The target was the CheY-like receiver domain-containing protein from Microvirga lotononidis.

Target sequence: MNSPLGQLLNHCRILVVEDEYFIADDMAKALESLGADVVGPASDQQKALALLSSTEKVHAAVLDINLRGCTAFPIADTLIEQGVPFVFTTGYAPASVPPIYADIPRWEKPFNYNDLAQSLPDLVRNG

Starting minibinder sequence: MPDYSDAEQLFLLDLYEIINEARAAGDEDSDGFAIYRALRALFRNDANRIVRLVESAKEIRRRLQ

The two are predicted to dock like this:
Amino acid sequence: MNSPLGQLLNHCRILVVEDEYFIADDMAKALESLGADVVGPASDQQKALALLSSTEKVHAAVLDINLRGCTAFPIADTLIEQGVPFVFTTGYAPASVPPIYADIPRWEKPFNYNDLAQSLPDLVRNG
Amino acid sequence: MPDYSDAEQLFLLDLYEIINEARAAGDEDSDGFAIYRALRALFRNDANRIVRLVESAKEIRRRLQ
């Protein structure tokens, strides 16, 4: 008797971009518990862009705005260009997000990793 | 959750930063992985608890500089 939650992200490749490895690990576990294939996790812009340039499709992404004090917005632009839906995560202090990304869902740390993962099936389907 | 002194928080921050960098770089050193698992266990395998301490310790470090 399998949980329907364990299949919500079956066959979905989900990119995780997060430079705090402990967070990336918990996020990946939550996504994998729903059947996702986790792409990365990528700890910086260069690794994330390299993964996005591969021939394998990325169905959605979880993107930390606060990458080593650098902006994640070039990654966001690439995701938009590829038609890949995504959500932002932000650190404990709110980060300023340019208005051009106003429609992108945002999850403030600390957040429940399972809740975020469970929000992604609708994002993948509607995107 | 135990109350950590400023010195303990700064030590944990140093350890966290060393381990975080090693894991992000793909270092497969078995001693480093054992330390990573111990840190996770110390914080009940909850990255939110670890990050909260790290932010507190960074504030302590900032005030001392």

All structures and binding effects described here were predicted by a model, and none was measured experimentally.

In round 1, the binder substitution Asn20→Gln was predicted to weaken binding. Asn20, in helix 1, had hydrogen-bonded to the backbone of target Asp19 and Tyr21. The variant could not be placed reliably on the target, so the contacts of the longer amide were unknown. The starting design remained the running best.

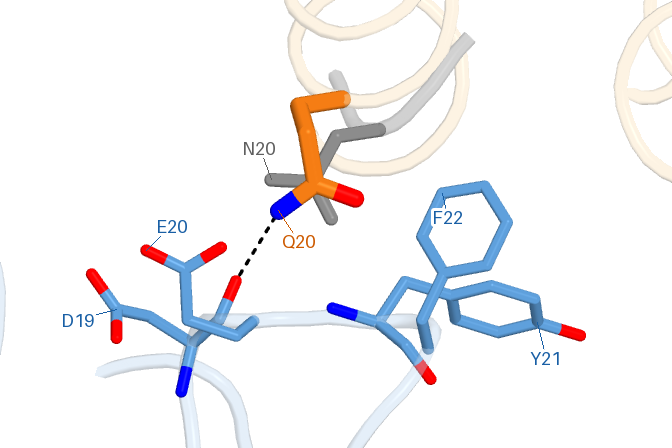
Binder Asn20→Gln is shown with the old side chain in gray, the new one in orange, and target Asp19, Glu20, Tyr21 and Phe22 in blue. The close-ups each come from a single predicted structure, whose polar contacts are dashed; the description keeps to bonds found in a majority of the models.

Round 2 tested Met1→Gln, which made the design much less likely to bind, by the model. Met1 lay in the binder's N-terminal loop and had no persistent contact with the target. The model settled on no dependable binding position for the variant, and the contacts did not explain the loss.

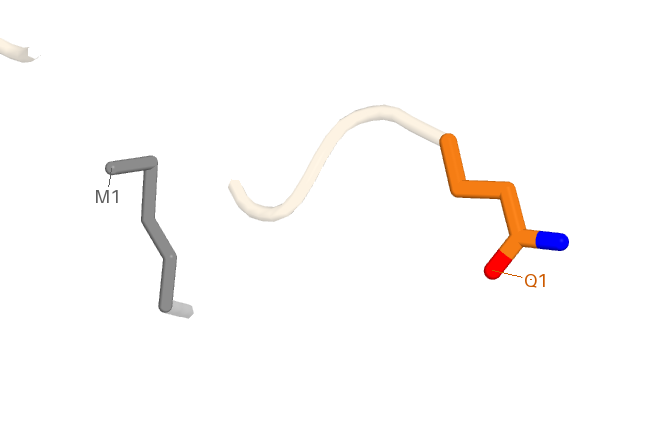
The Met1→Gln variant is overlaid on the earlier design's pose, with no target residue near enough to draw.

In round 3, Ile19→Ala in helix 1 was predicted to strengthen binding greatly. Alanine still lay against target Phe22, as isoleucine had. Binder Asn20 and Ala24 now packed against target Tyr21, binder Tyr36 ceased to, and binder Arg23 gained a salt bridge with target Asp25. The smaller side chain may have let helix 1 settle more closely against the target. This variant became the running best.

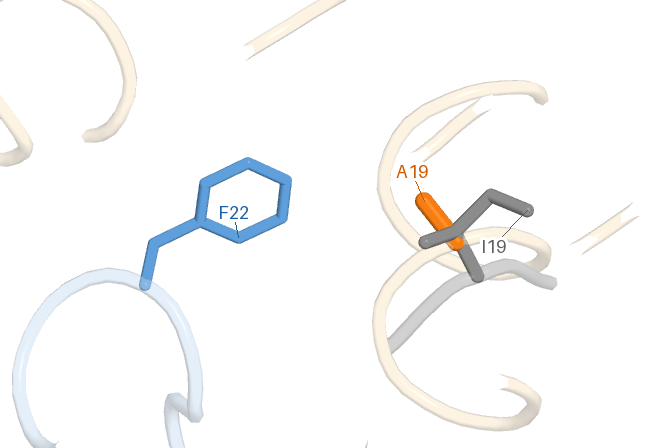
Binder Ile19→Ala is shown with target Phe22.

Round 4 repeated Asn20→Gln, now with Ala19 in place, and the variant was less likely to bind than the running best, by the model. Glutamine kept the hydrogen bonds to the backbone of target Asp19 and Tyr21, stayed against Tyr21, and added a hydrogen bond and packing with target Glu20. The extra contacts brought no net benefit, perhaps because the longer, more flexible side chain was costlier to hold in position.

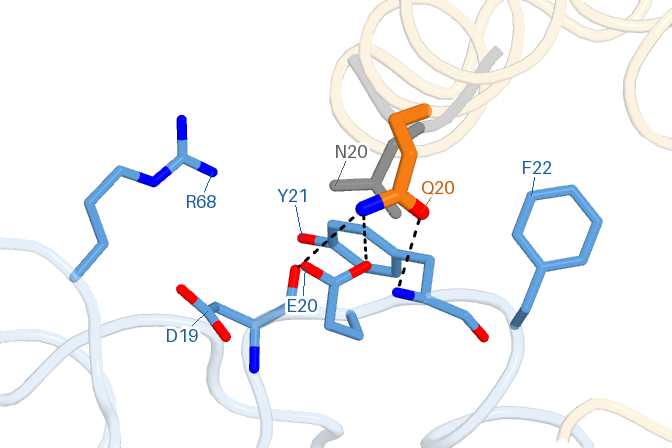
Binder Asn20→Gln is shown with target Asp19, Glu20, Tyr21, Phe22 and Arg68.

Tyr36→His, in helix 2, was predicted to weaken binding in round 5. Both rings rested against target Phe22, but only tyrosine hydrogen-bonded to target Asp25. Histidine was probably too short to reach that carboxylate, and new packing between binder Arg52 and target Pro110 did not compensate.

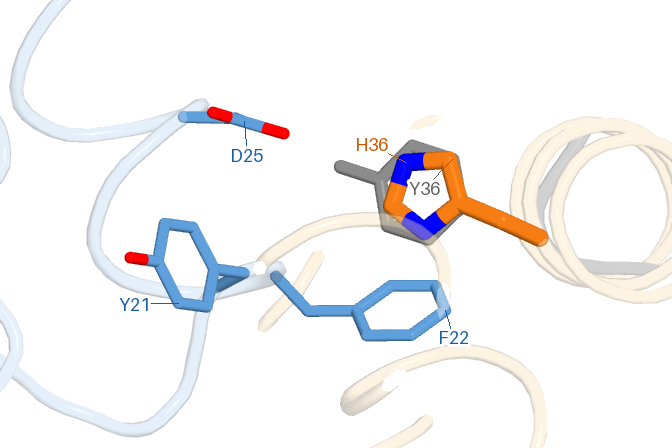
Binder Tyr36→His is shown with target Tyr21, Phe22 and Asp25.

With Asn20→Trp in round 6, the design was far less likely to bind, by the model. Tryptophan packed against target Tyr21 and Arg68 and bonded to the backbone of target Asp19, but lost the hydrogen bond to the Tyr21 backbone. Binder Ala19 parted from target Phe22 and binder Glu55 from target Tyr92, and a salt bridge between binder Lys58 and target Glu20 broke. These scattered losses suggested that the bulky indole had shifted the binder.

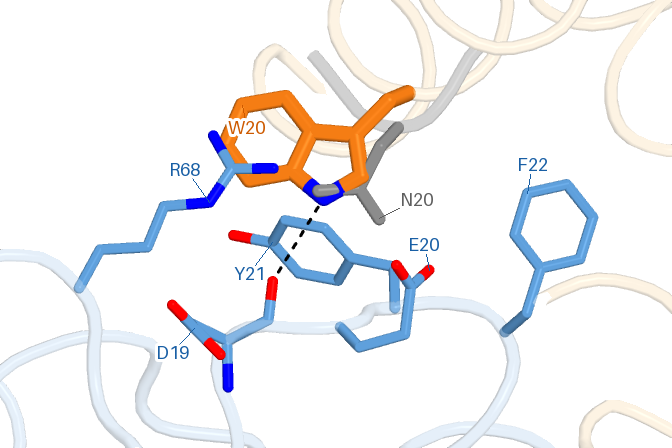
Binder Asn20→Trp is shown with target Asp19, Glu20, Tyr21, Phe22 and Arg68.

Round 7 introduced Ala47→Tyr in helix 3, which was predicted to weaken binding sharply. Alanine had nestled against target Phe22, Ile23 and Asp26, with its backbone hydrogen-bonded to Asp26. Tyrosine gave up all of this and lay against target Tyr113, while neighboring binder Asn48 lost its hydrogen bonds to Tyr113 and the backbone of target Phe111. The site appeared too tight for a large side chain.

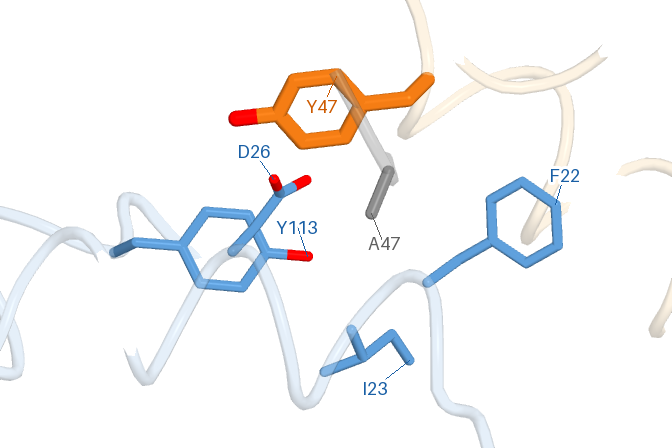
Binder Ala47→Tyr is shown with target Phe22, Ile23, Asp26 and Tyr113.

Ala47→Met, in round 8, also left the design much less likely to bind, by the model. Methionine still touched target Phe22 and Asp26, but lost the packing with target Ile23 and the backbone hydrogen bond to Asp26. Binder Asn48 also came away from target Tyr113. Even a flexible side chain seemed to hold the start of helix 3 too far from the target.

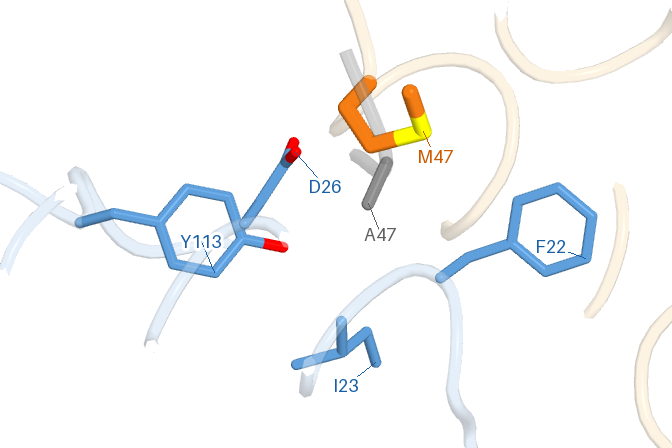
Binder Ala47→Met is shown with target Phe22, Ile23, Asp26 and Tyr113.

In round 9, Arg52→Lys in helix 3 left predicted binding essentially unchanged. Arginine had only grazed target Tyr92 and Pro110, and lysine only grazed Tyr92. The exchange preserved the positive charge at a peripheral position, which probably accounted for the tolerance. It was not carried forward.

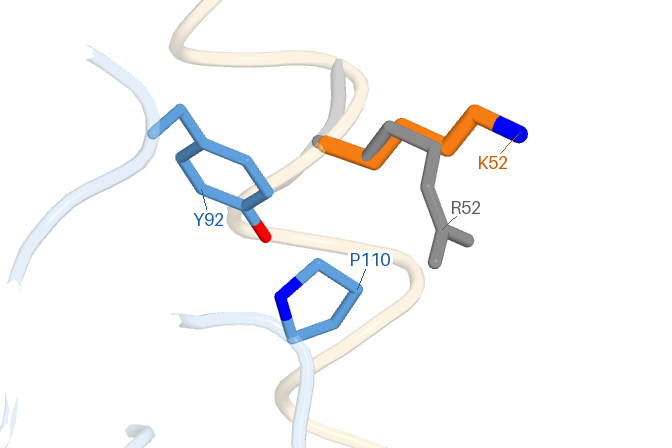
Binder Arg52→Lys is shown with target Tyr92 and Pro110.

Asp46→Leu, in the loop before helix 3, was predicted to weaken binding greatly in round 10. Binder Asp46 had sat near the similarly charged target Asp26, yet removing this apparent repulsion gave a variant with no reliable placement, so the contacts offered no explanation. Aspartate often caps the start of a helix, and it may have supported the binder's local fold in that way.

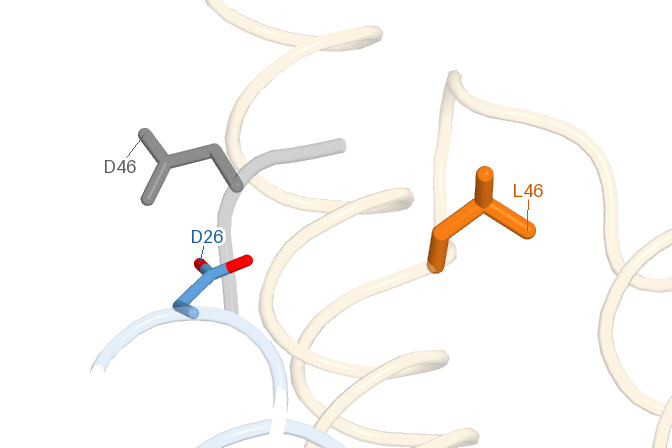
The Asp46→Leu variant is overlaid on the earlier design's pose, with target Asp26 drawn.

Round 11 tested Asn20→Lys, and the resulting design was far less likely to bind, by the model. Lysine lost the hydrogen bonds to the backbone of target Asp19 and Tyr21 and brought a positive charge near target Arg68. Binder Ala19 also left target Phe22, and binder Lys58 lost its salt bridge with target Glu20. Lost hydrogen bonding and charge repulsion probably both contributed.

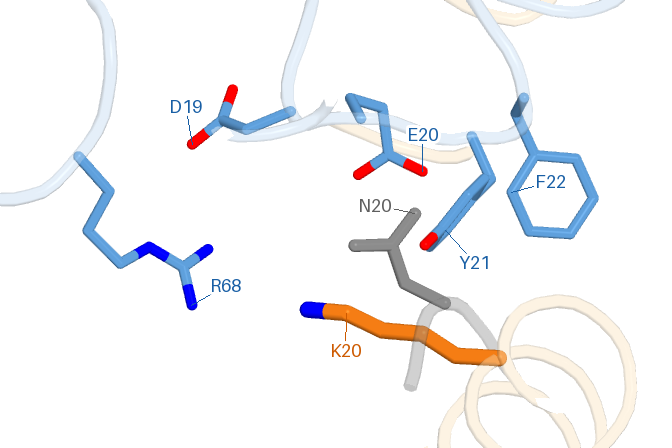
Binder Asn20→Lys is shown with target Asp19, Glu20, Tyr21, Phe22 and Arg68.

In round 12, Ile50→Leu in helix 3 was predicted to weaken binding. Both isomers packed against target Phe22, and the only other difference was that binder Asp46 no longer lay near target Asp26. The contacts did not account for the result, although the β-branched shape of isoleucine may have fitted the ring better.

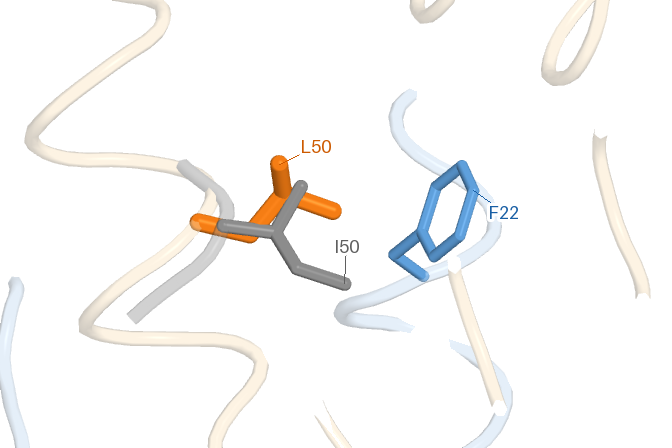
Binder Ile50→Leu is shown with target Phe22.

Asn20→Asp made the design much less likely to bind in round 13, by the model. Aspartate retained a hydrogen bond to the backbone of target Tyr21 but not to that of target Asp19. The packing against Tyr21 was also lost, as was the salt bridge from binder Lys58 to target Glu20. Since size hardly changed, the likely causes were the missing amide donor and a negative charge beside the acidic target Asp19 and Glu20.

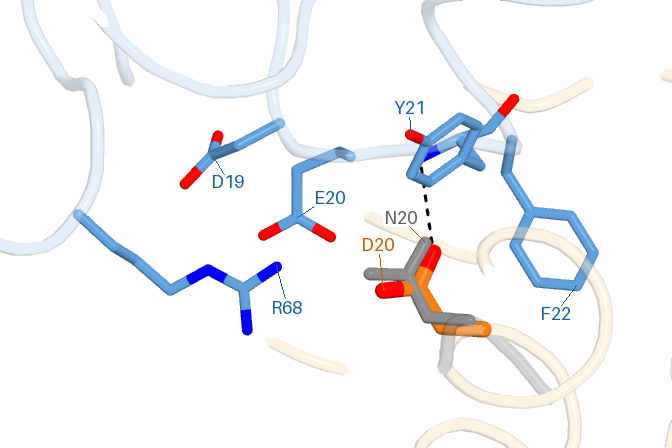
Binder Asn20→Asp is shown with target Asp19, Glu20, Tyr21, Phe22 and Arg68.

After Glu55→Asp in round 14, the design was about as likely to bind as the running best, by the model. This helix 3 residue packed against target Tyr92 at either length, suggesting that the reach of an acidic side chain mattered little there. The substitution was not retained.

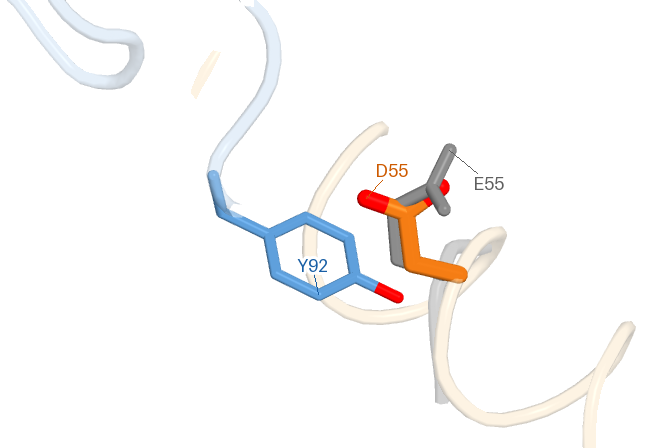
Binder Glu55→Asp is shown with target Tyr92.

Round 15 introduced Asn48→His in helix 3, which was predicted to weaken binding. Histidine preserved the hydrogen bonds to target Tyr113 and the backbone of target Phe111, along with packing against target Pro110 and Tyr113. It added a hydrogen bond to target Tyr92 and packing with target Lys109 and Phe111, while binder Glu55 lost its contact with Tyr92. The ring may have crowded this patch, but the contacts gave no clear cause.

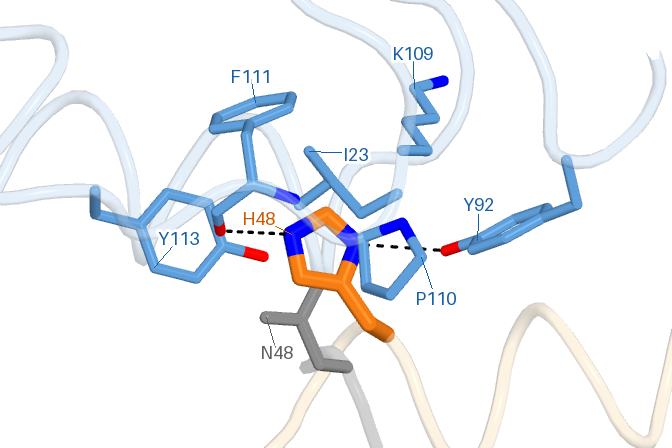
Binder Asn48→His is shown with target Ile23, Tyr92, Lys109, Pro110, Phe111 and Tyr113.

In round 16, Glu55→Arg was predicted to strengthen binding. Arginine kept the packing against target Tyr92 and added a hydrogen bond to the backbone of target Lys109. Its long side chain ends in hydrogen-bond donors, which glutamate and aspartate lack, and this probably explained the gain. Binder Asn20 no longer packed against target Tyr21, and binder Lys58 lost its salt bridge with target Glu20, so neither contact appeared essential. The design carrying Ala19 and Arg55 became the running best.

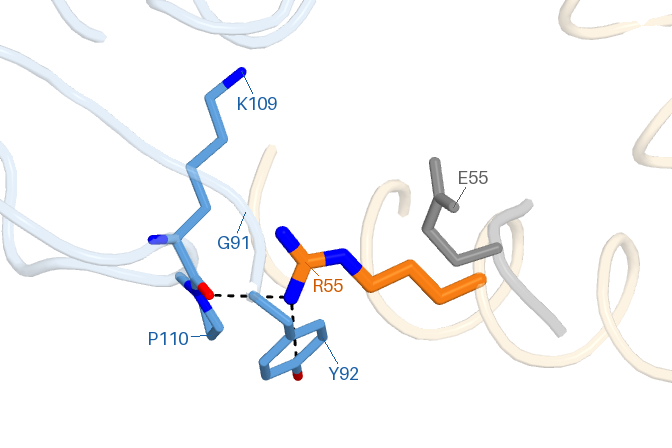
Binder Glu55→Arg is shown with target Gly91, Tyr92, Lys109 and Pro110.

Ala24→Val, in helix 1, made the design far less likely to bind in round 17, by the model. Valine lay against target Tyr21 just as alanine had, and no other contact changed, leaving the large loss unexplained. Its added bulk or its lower preference for helices may have been responsible.

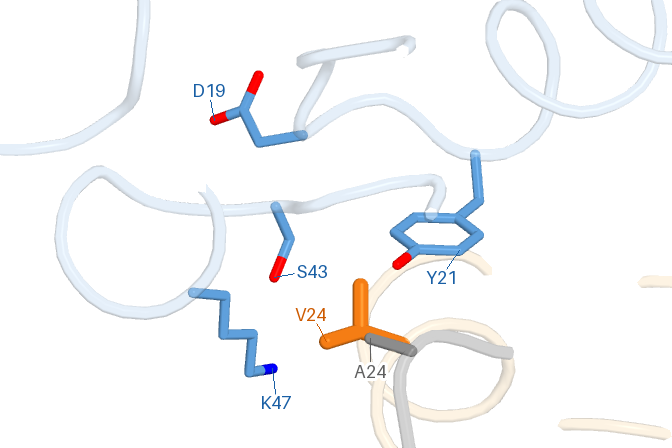
Binder Ala24→Val is shown with target Asp19, Tyr21, Ser43 and Lys47.

Round 18 applied Ala47→Tyr to the Arg55 design, and it was again predicted to weaken binding greatly. Tyrosine rested against target Pro110 and Tyr113 but lost the contacts with target Phe22, Ile23 and Asp26, including the backbone hydrogen bond. Binder Asn48 once more lost its hydrogen bonds to target Phe111 and Tyr113. Arg55 apparently did not ease the size limit at this position.

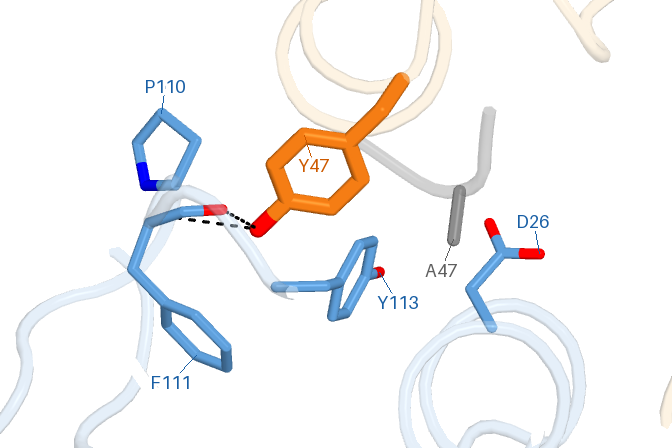
Binder Ala47→Tyr is shown with target Asp26, Pro110, Phe111 and Tyr113, with the old binder overlaid on the new pose.

In round 19, Tyr36→His left the design much less likely to bind than the running best, by the model. As in round 5, histidine stayed against target Phe22 but lost the hydrogen bond to target Asp25, supporting a role for the tyrosine hydroxyl. The contacts did not show why the penalty was larger this time.

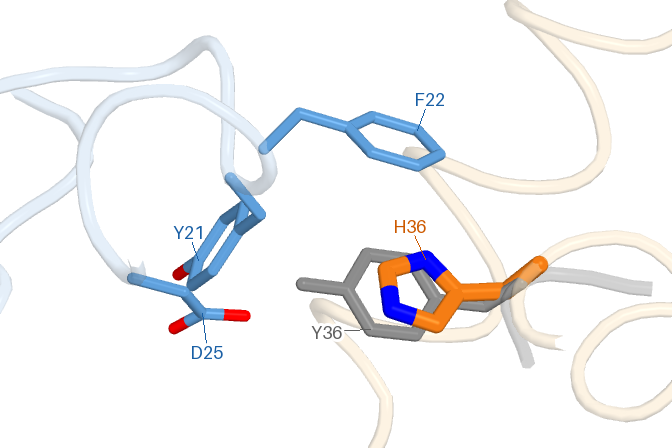
Binder Tyr36→His is shown with target Tyr21, Phe22 and Asp25.

The best design overall carried Ile19→Ala + Glu55→Arg. By the model, it was far more likely to bind than the starting design, and its interface was predicted with confidence.

Final minibinder sequence: MPDYSDAEQLFLLDLYEIANEARAAGDEDSDGFAIYRALRALFRNDANRIVRLVRSAKEIRRRLQ

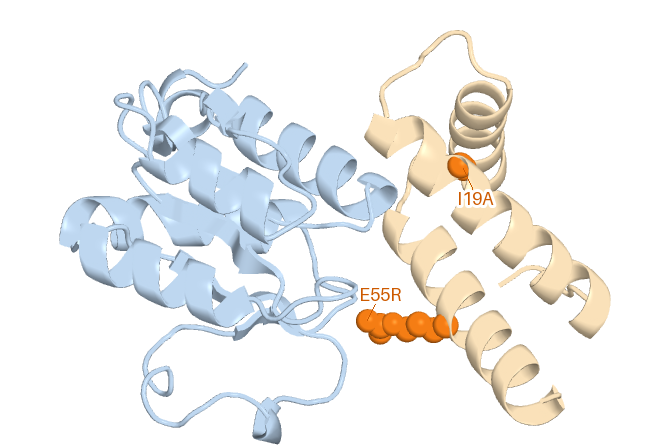
The whole final complex is shown with the target in pale blue, the binder in pale orange, and the side chains that differ from the start as orange spheres.

The predictions favored a binder that closely enclosed target Phe22, using binder Tyr16, Ala19, Tyr36, Leu39, Arg40, Ala47 and Ile50. Alanine was preferred to every larger residue compared with it at binder positions 19, 24 and 47, and isoleucine was preferred to leucine at position 50.

Around this core, the model favored polar groups of the right reach. These were binder Asn20 for the backbone of target Asp19 and Tyr21, binder Tyr36 for target Asp25, binder Asn48 for target Phe111 and Tyr113, and binder Arg55 for target Tyr92 and the Lys109 backbone. Binder Arg23 and Arg40 formed salt bridges with target Asp25 and Asp26, respectively, and binder Val51 covered target Ile23. Like binder Tyr16 and Leu39, however, these last positions were never varied.

The predictions disfavored added bulk at binder positions 24 and 47, longer or charged residues at 20, and histidine at 36 or 48, even where a substitution added contacts. They also disfavored Met1→Gln and Asp46→Leu in the binder, so a residue without a favorable target contact was not necessarily safe to replace.